# Design review: a minibinder for a guanylate kinase-like domain-containing protein

Target, a guanylate kinase-like domain-containing protein: MKDQESKPKKIIILVGPSGSGKTTLGRDLSDKGYKKLVTTTTRKPRPGEVDGRDYYFRDEADLEPSDFVEQTTYNNHTYGLTKAEIEASLKQFDVVHVSLDRNGAQALKELWPKESVVIFIAISEEVMAERMLKRGESQDLVDQRLDYCRRTGELEPPSLADYVLENQDLKESLTRIQAIIEKEI

Starting binder: QERQEAEVYRLMQEALQRLQEAARRGAGDEALQAFKDEADQILDQFLVSEEFEIQSHKFFFDQAQEAIAQQ

Predicted complex (target, then binder):
């Protein structure tokens, strides 16, 4: 089997704020047959979750910090993308995809710089507020979310982004992502 | 699923408000642990996507920590 350097492999990394449509675009990529990289967590599965689909559910004792490309801990639960998942997936697939925050995307790009393609899925404050209200969220929560975005710069594409897509129309955005994939392979 | 996500945000917002009030009274460290436990219980009640779970953790926990740091 040829090593990875003889044939280009790509990791499509979707980054963007909550409400940008990133989840729907990720699911659409999976429906098109692109392998989704699955996050590992130390929490127990909830009803309806499936190991290897929603997360890899693992005991903390079986994991070490060096297993992860990136990880975070919330309320004693670890969430992270493992090096093993990336390595195994790139052996089987030419194009894989994952959604990460900007810090995770940076970490992944540092370890796989040739393979990583970071696409920032942009959303305006106006569209974010509109979508939140349509889901039934209160105006108070909308105001709080926008304040958070302004303070953190969450709506601003990071310098590590290779592409910036404003997601107004999900069908158009998916077409643009597929064009990016075709260009990169 | 969008209705469940909106309800999670509402419950998390209420929990954050309780933490912020406790932090103003100087009880921030104990309130932070209570907030973390409550947030986990809220997320256990709903079927939400991986992205929503991780992003809601980040959004509310960052603000919880900011409230404690401002004490």
């Amino acid at each position: 089997m040829k090593d990875q350097e003889s044939k280009p492999k790509k990791i499509i990394i979707l980054v963007g704020p909550s409400g940008s449509g990133k989840t729907t675009l990720g699911r659409d990529l999976s429906d098109k047959g692109y392998k989704k990289l699955v996050t590992t967590t130390t929490r127990k599965p909830r009803p309806g979750e499936v190991d290897g689909r929603d997360y890899y559910f693992r005991d903390e004792a079986d994991l070490e910090p060096s297993d992860f490309v990136e990880q975070t801990t919330y309320n004693n639960h670890t969430y992270g993308l493992t090096k093993a998942e990336i390595e195994a997936s790139l052996k089987q697939f030419d194009v894989v995809h994952v959604s990460l925050d900007r810090n995770g995307a940076q970490a992944l790009k540092e370890l796989w710089p040739k393979e990583s393609v970071v696409i920032f899925i942009a959303i305006s404050e106006e569209v974010m507020a509109e979508r939140m209200l349509k889901r039934g969220e209160s105006q108070d929560l909308v105001d709080q979310r926008l304040d958070y975005c302004r303070r953190t710069g969450e709506l601003e594409p990071p310098s590590l982004a290779d592409y910036v897509l404003e997601n107004q129309d999900l069908k158009e955005s998916l077409t643009r992502i597929q064009a990016i994939i075709e260009k990169e392979i | 699923q969008e209705r469940q996500e909106a309800e999670v945000y509402r419950l998390m917002q209420e929990a954050l408000q309780r933490l912020q009030e406790a932090a103003r009274r100087g009880a921030g460290d104990e309130a932070l642990q209570a907030f973390k436990d409550e947030a986990d219980q809220i997320l256990d009640q709903f079927l939400v996507s991986e992205e929503f779970e991780i992003q809601s953790h980040k959004f509310f926990f960052d603000q919880a920590q900011e409230a404690i740091a401002q004490q």

All structures and binding outcomes here are computed predictions, not measurements.

## The Lys22 and Arg46 regions

The first design is D40E+Q55E. Binder Asp40, on helix 2, hydrogen-bonds to target His77, while Gln55, on helix 3, rests against target Ser18 and bonds to its backbone. The variant probably binds far better than the start, and both substitutions are kept. Glu40 retains the His77 bond, and Glu55 trades the backbone bond for a salt bridge with target Lys22. That charge pair may explain the gain, though neither substitution is tested alone.

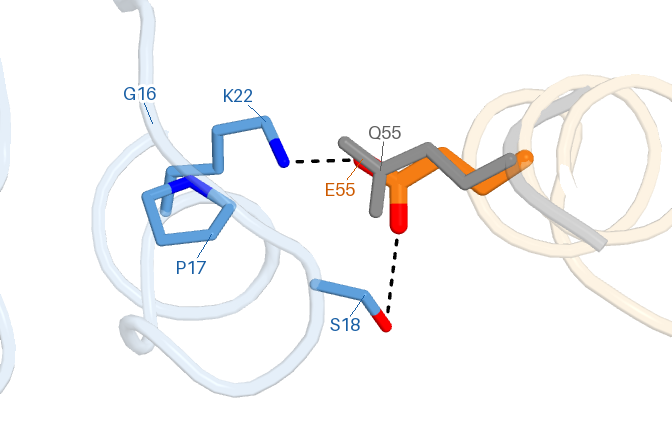
Q55E beside target Ser18 and Lys22, with the old side chain gray, the new one orange and target residues blue. Only one of the repeated predictions is pictured each time, with dashes for its possible hydrogen bonds; the text goes by what most predictions agree on, which may be fewer bonds.

E53D+F59A changes helix 3, where Glu53 pairs with target Arg43 and Arg46 and hydrogen-bonds to Tyr55 and Tyr79. Binder Phe59 lies against target Gln144, Arg145 and Tyr148. One would expect much weaker binding than for the best design so far, and the pair is dropped. The variant cannot be placed reliably, so lost reach and lost aromatic surface are only possible explanations.

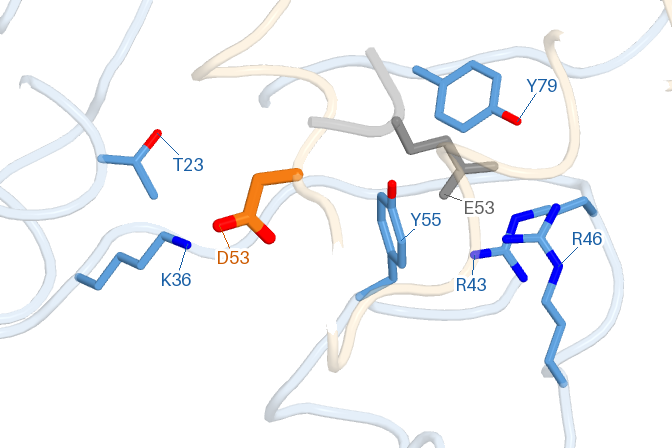
E53D, overlaid on the earlier pose, near target Arg43, Arg46, Tyr55 and Tyr79.

## Around Asn75, Arg46 and Tyr74

F61Y adds a hydroxyl to a helix 3 ring that touches target Tyr74 and Asn75. It should make binding tighter, and it carries forward. Tyr61 stays against Tyr74 and hydrogen-bonds to the Asn75 backbone, probably adding an anchor while preserving the aromatic contact. Binder Gln33, Asp37 and Glu40 also gain bonds to Asn75, while binder Lys36 loses its backbone bond there.

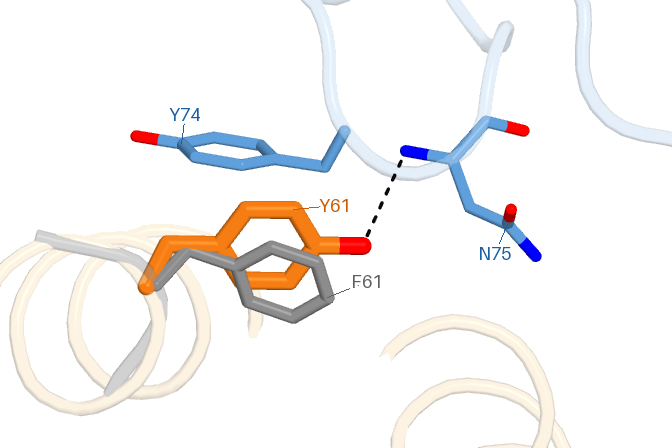
F61Y beside target Tyr74 and Asn75.

In E2K+D44E, the original Glu2 on helix 1 touches target Arg135, and Asp44 on helix 2 forms a salt bridge with target Arg46. Predicted binding is reduced, so neither is kept. Lys2 finds no stable partner, and Glu44 touches Arg46 without the bridge. Charge repulsion at position 2 or an overlong acid at 44 could be responsible.

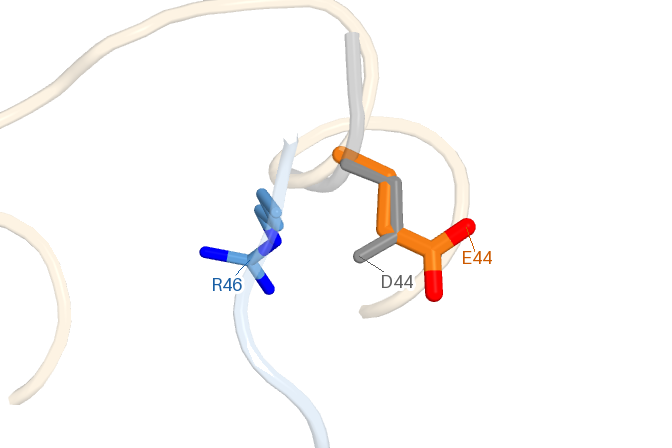
D44E beside target Arg46.

D37K+E55L+F59E replaces the binder's Asp37, bonded to target Asn75; Glu55, paired with target Lys22; and Phe59, set against the target's Tyr148 helix. According to the prediction, it binds worse than the best design so far, which stands. Lys37 has no lasting contact, Leu55 meets target Asp101, and Glu59 retains only Tyr148. Each gives up an interaction, so any could contribute.

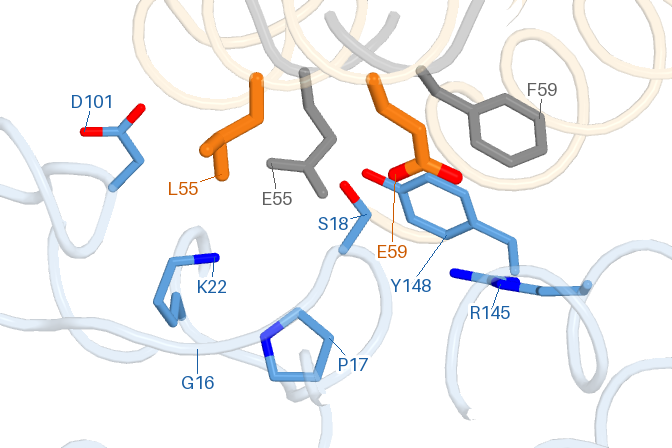
E55L+F59E near target Ser18, Lys22, Asp101, Arg145 and Tyr148.

I54L+H57L+E66D alters helix 3, where Ile54 touches target Tyr79, His57 touches target Tyr74, and Glu66 pairs with target Arg151. With these in place, modelled binding is stronger, and this becomes the best design so far. Leu54 reaches both tyrosines, Leu57 stays on Tyr74, and Asp66 keeps the bridge, while binder Gln63 gains a bond to Arg151. A better nonpolar fit against the rings is plausible, but no substitution is isolated.

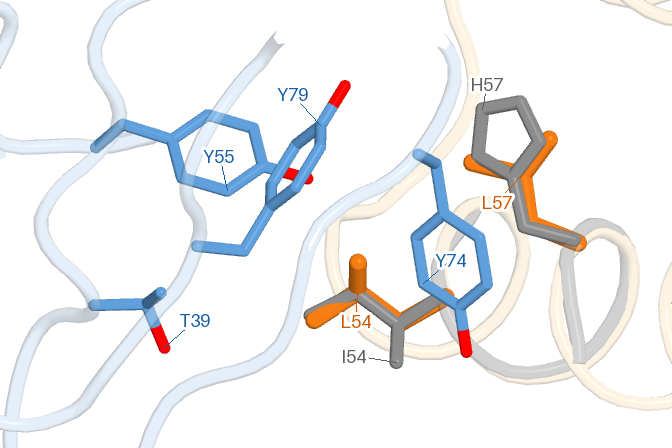
I54L+H57L beside target Tyr74 and Tyr79.

## From Arg135 to Arg151, and beside Tyr55

E2Y+D62N replaces binder Glu2, next to target Arg135, and Asp62, which touches and hydrogen-bonds to target Tyr148. The variant probably binds about as well as the best design so far and is not adopted. Tyr2 still meets Arg135, while Asn62 stays against Tyr148 but bonds to target Arg151, apparently an even exchange.

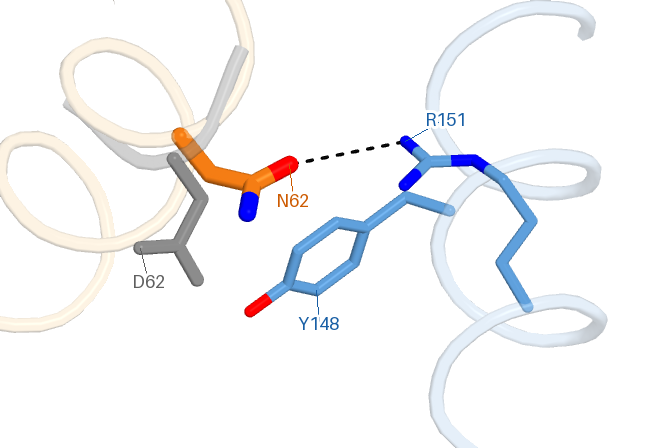
D62N beside target Tyr148 and Arg151.

Y9W+E50S spans helices 1 and 3. Binder Tyr9 touches target Glu137 and bonds to Arg145, while Glu50 pairs with target Lys36, bonds to Thr39 and touches Tyr55. One would expect about equally tight binding, and neither substitution is kept. Trp9 lies against target Leu141 and Arg145, and Ser50 retains only Tyr55. Either the polar contacts of Glu50 are dispensable or the larger ring compensates.

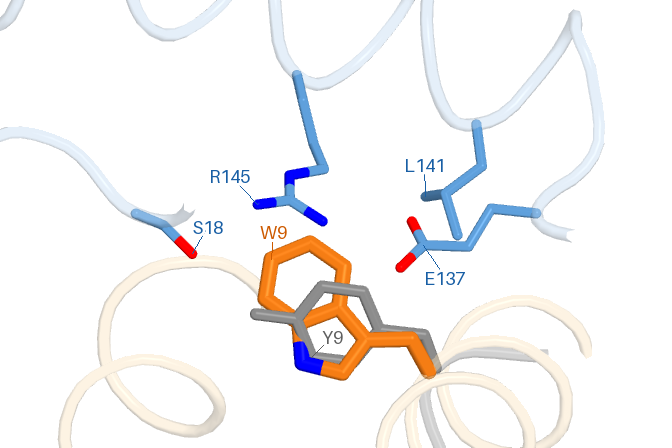
Y9W near target Glu137, Leu141 and Arg145.

E2Y+E50M+E53A removes the binder acids that face target Arg135, Lys36 and the Arg43 and Arg46 pair, respectively. This should make binding far weaker, and the design is set aside. Tyr2 keeps Arg135, Met50 touches only target Tyr55, and Ala53 just grazes Arg46. Since other designs tolerate changes at 2 and 50, losing the Glu53 network is the likeliest cause.

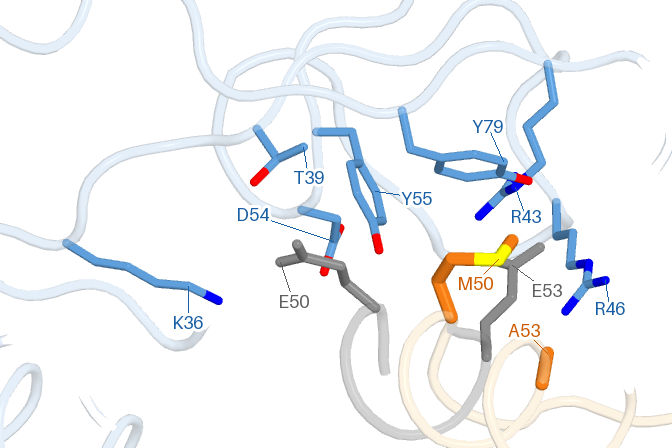
E50M+E53A near target Lys36, Arg43, Arg46, Tyr55 and Tyr79.

K58R+Q63R+A67V lies along helix 3. Lys58 pairs with target Asp101 and Glu154, Gln63 bonds to target Arg151, and Ala67 has no regular partner. Predicted binding is essentially unaltered, so the best design so far stands. Arg58 keeps Glu154 and bonds to target Tyr148, Arg63 brushes target Gln144, and Val67 remains unengaged. Binder Glu5 gains a bridge to target Arg135, and gains may balance losses.

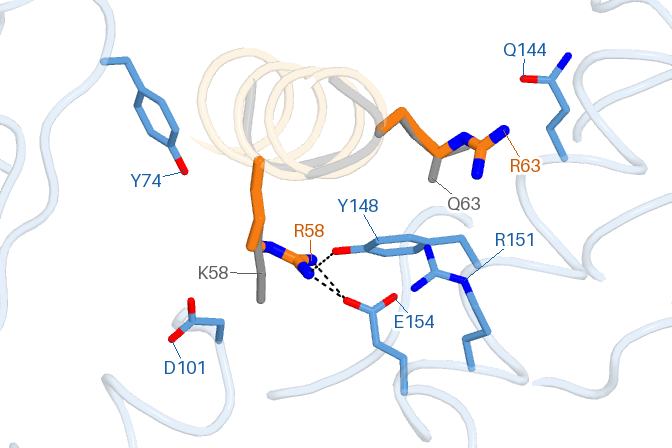
K58R+Q63R near target Asp101, Gln144, Tyr148, Arg151 and Glu154.

## Thr23 and the Arg43–Arg46 loop

In L43Y+E51I, binder Leu43 starts in faint contact with target Arg46, and Glu51 hydrogen-bonds to target Thr23 and Ser99. According to the prediction, the variant binds far worse, and it is discarded. Tyr43 rests against Arg46, but Ile51 holds no consistent contact. Isoleucine cannot bond to those hydroxyls, which may explain the drop, although the bulkier Tyr43 could contribute.

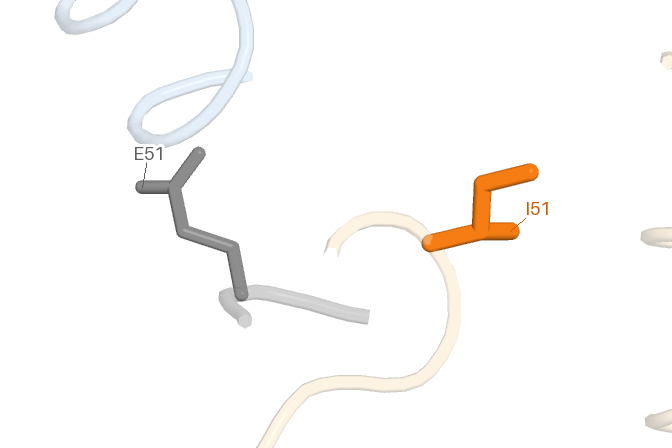
E51I, with the old binder overlaid on the new pose and no target residue near enough to draw.

L47V+E53M changes binder Leu47, a loop residue skimming target Pro47, Gly48 and Glu49, together with the arginine-bound Glu53. With both in place, computed binding is much weaker, and neither is kept. Val47 has no stable contact, and Met53 only leans on target Tyr79. Methionine offers length without charge, suggesting that filling this space is not enough.

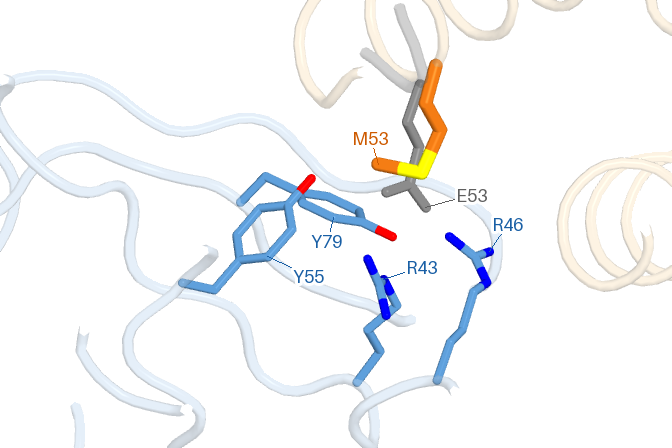
E53M near target Arg43, Arg46, Tyr55 and Tyr79.

E40H+E53V replaces binder Glu40, bonded to target Asn75 and His77, and again Glu53, partner to the target's arginines and tyrosines. The variant probably binds far worse and is dropped. His40 touches target Tyr74 and Asn75 without the hydrogen bonds, and Val53 scarcely reaches target Arg46 and Tyr55. Lost polar bonds at either site could account for this.

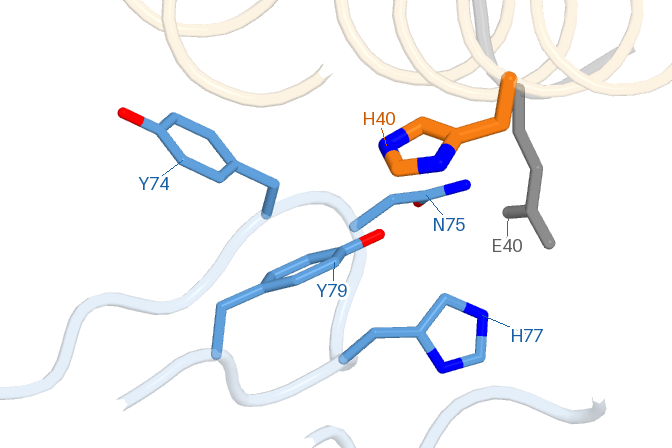
E40H near target Tyr74, Asn75, His77 and Tyr79.

## Asn75, Glu154 and Tyr148

D37R+D44A+K58Y affects binder Asp37, bonded to target Asn75; Asp44, paired with target Arg46; and Lys58, paired with target Asp101 and Glu154. One would expect much weaker binding, and the best design so far stays. Arg37 hardly meets Asn75, Ala44 merely touches Arg46, and Tyr58 lies against target Tyr74. The new surface contacts apparently cannot replace the salt bridges.

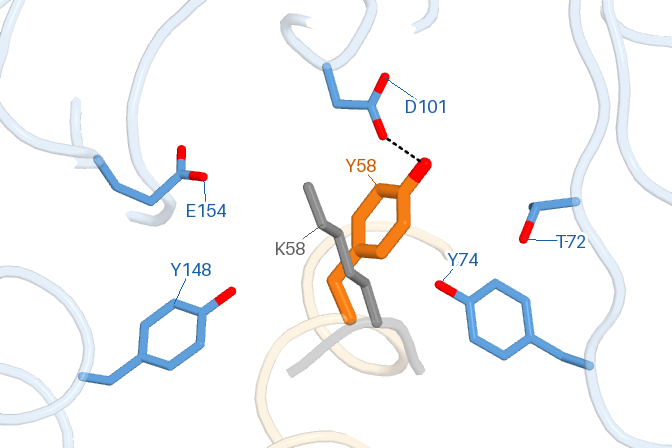
K58Y near target Tyr74, Asp101 and Glu154.

E40N+F59S shortens binder Glu40, bonded to target Asn75 and His77, and removes the ring facing target Gln144, Arg145 and Tyr148. This should weaken binding, and it is not adopted. The binder shifts, Asn40 holds only Asn75, and Ser59 brushes target Ser18 and Arg145. Along with the alanine and glutamate variants, this suggests that Phe59 helps seat the binder.

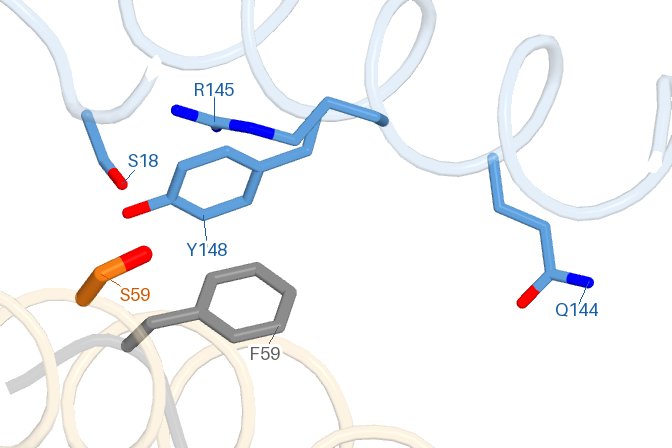
F59S near target Ser18, Gln144, Arg145 and Tyr148.

## Beside Leu141 and Thr23

Y9W alone replaces the binder tyrosine that touches target Glu137 and bonds to Arg145. Modelled binding is essentially unaltered, and Tyr9 stays. Trp9 again covers target Leu141 and Arg145, plausibly offsetting the lost bond. This suggests that E50S costs little in the earlier pairing.

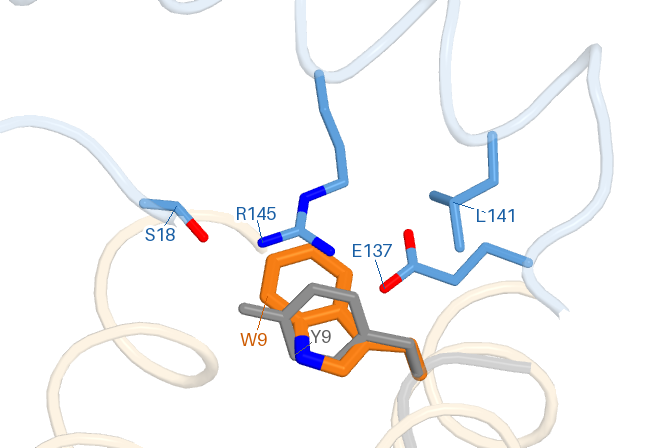
Y9W beside target Glu137, Leu141 and Arg145.

E51D+K58R conserves the charges of binder Glu51, bonded to target Thr23 and Ser99, and Lys58, paired with target Asp101 and Glu154. According to the prediction, it binds much like the best design so far, which is retained. Asp51 loses Ser99 but still bonds to Thr23, and Arg58 keeps both acidic partners. Preserving the chemistry seems sufficient here.

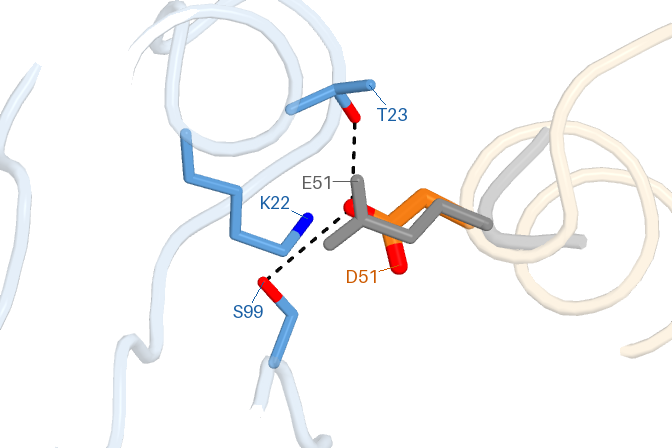
E51D near target Lys22, Thr23 and Ser99.

## The whole interface

The best design overall carries D40E+I54L+Q55E+H57L+F61Y+E66D and is predicted to bind far better than the start.

Its sequence: QERQEAEVYRLMQEALQRLQEAARRGAGDEALQAFKDEAEQILDQFLVSEEFELESLKFFYDQAQDAIAQQ

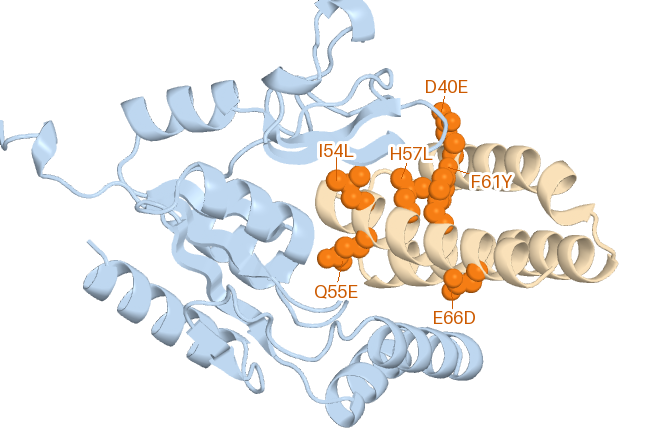
The final complex, with the target pale blue, the binder pale orange and side chains that differ from the start as orange spheres.

The predictions favor a binder whose helix 3 matches the target's charges: glutamate at 53 for Arg43 and Arg46, glutamate at 55 for Lys22, either acid at 51 for Thr23, and lysine or arginine at 58 for Asp101 and Glu154. Glu53 has the most consistent support. Every design replacing it, even with aspartate, is predicted to bind far worse, though each includes other substitutions.

Around these charges, they favor leucines at binder positions 54 and 57 against the target's Tyr74 and Tyr79 patch, and phenylalanine at 59 against its Tyr148 helix. Tyrosine at 61, bonded to the target's Asn75 backbone, is the only gain isolated to one substitution. On helix 2, Asp37 and Glu40 suit target Asn75, and Asp44 suits target Arg46.

Binder positions 2, 9, 50, 62, 63 and 67 appear to allow some variation. On the evidence of combined substitutions, the predictions argue against uncharged replacements at 44, 51, 53, 55 or 58, a longer acid at 44, a positive charge at 2 or 37, and a small or acidic side chain at 59.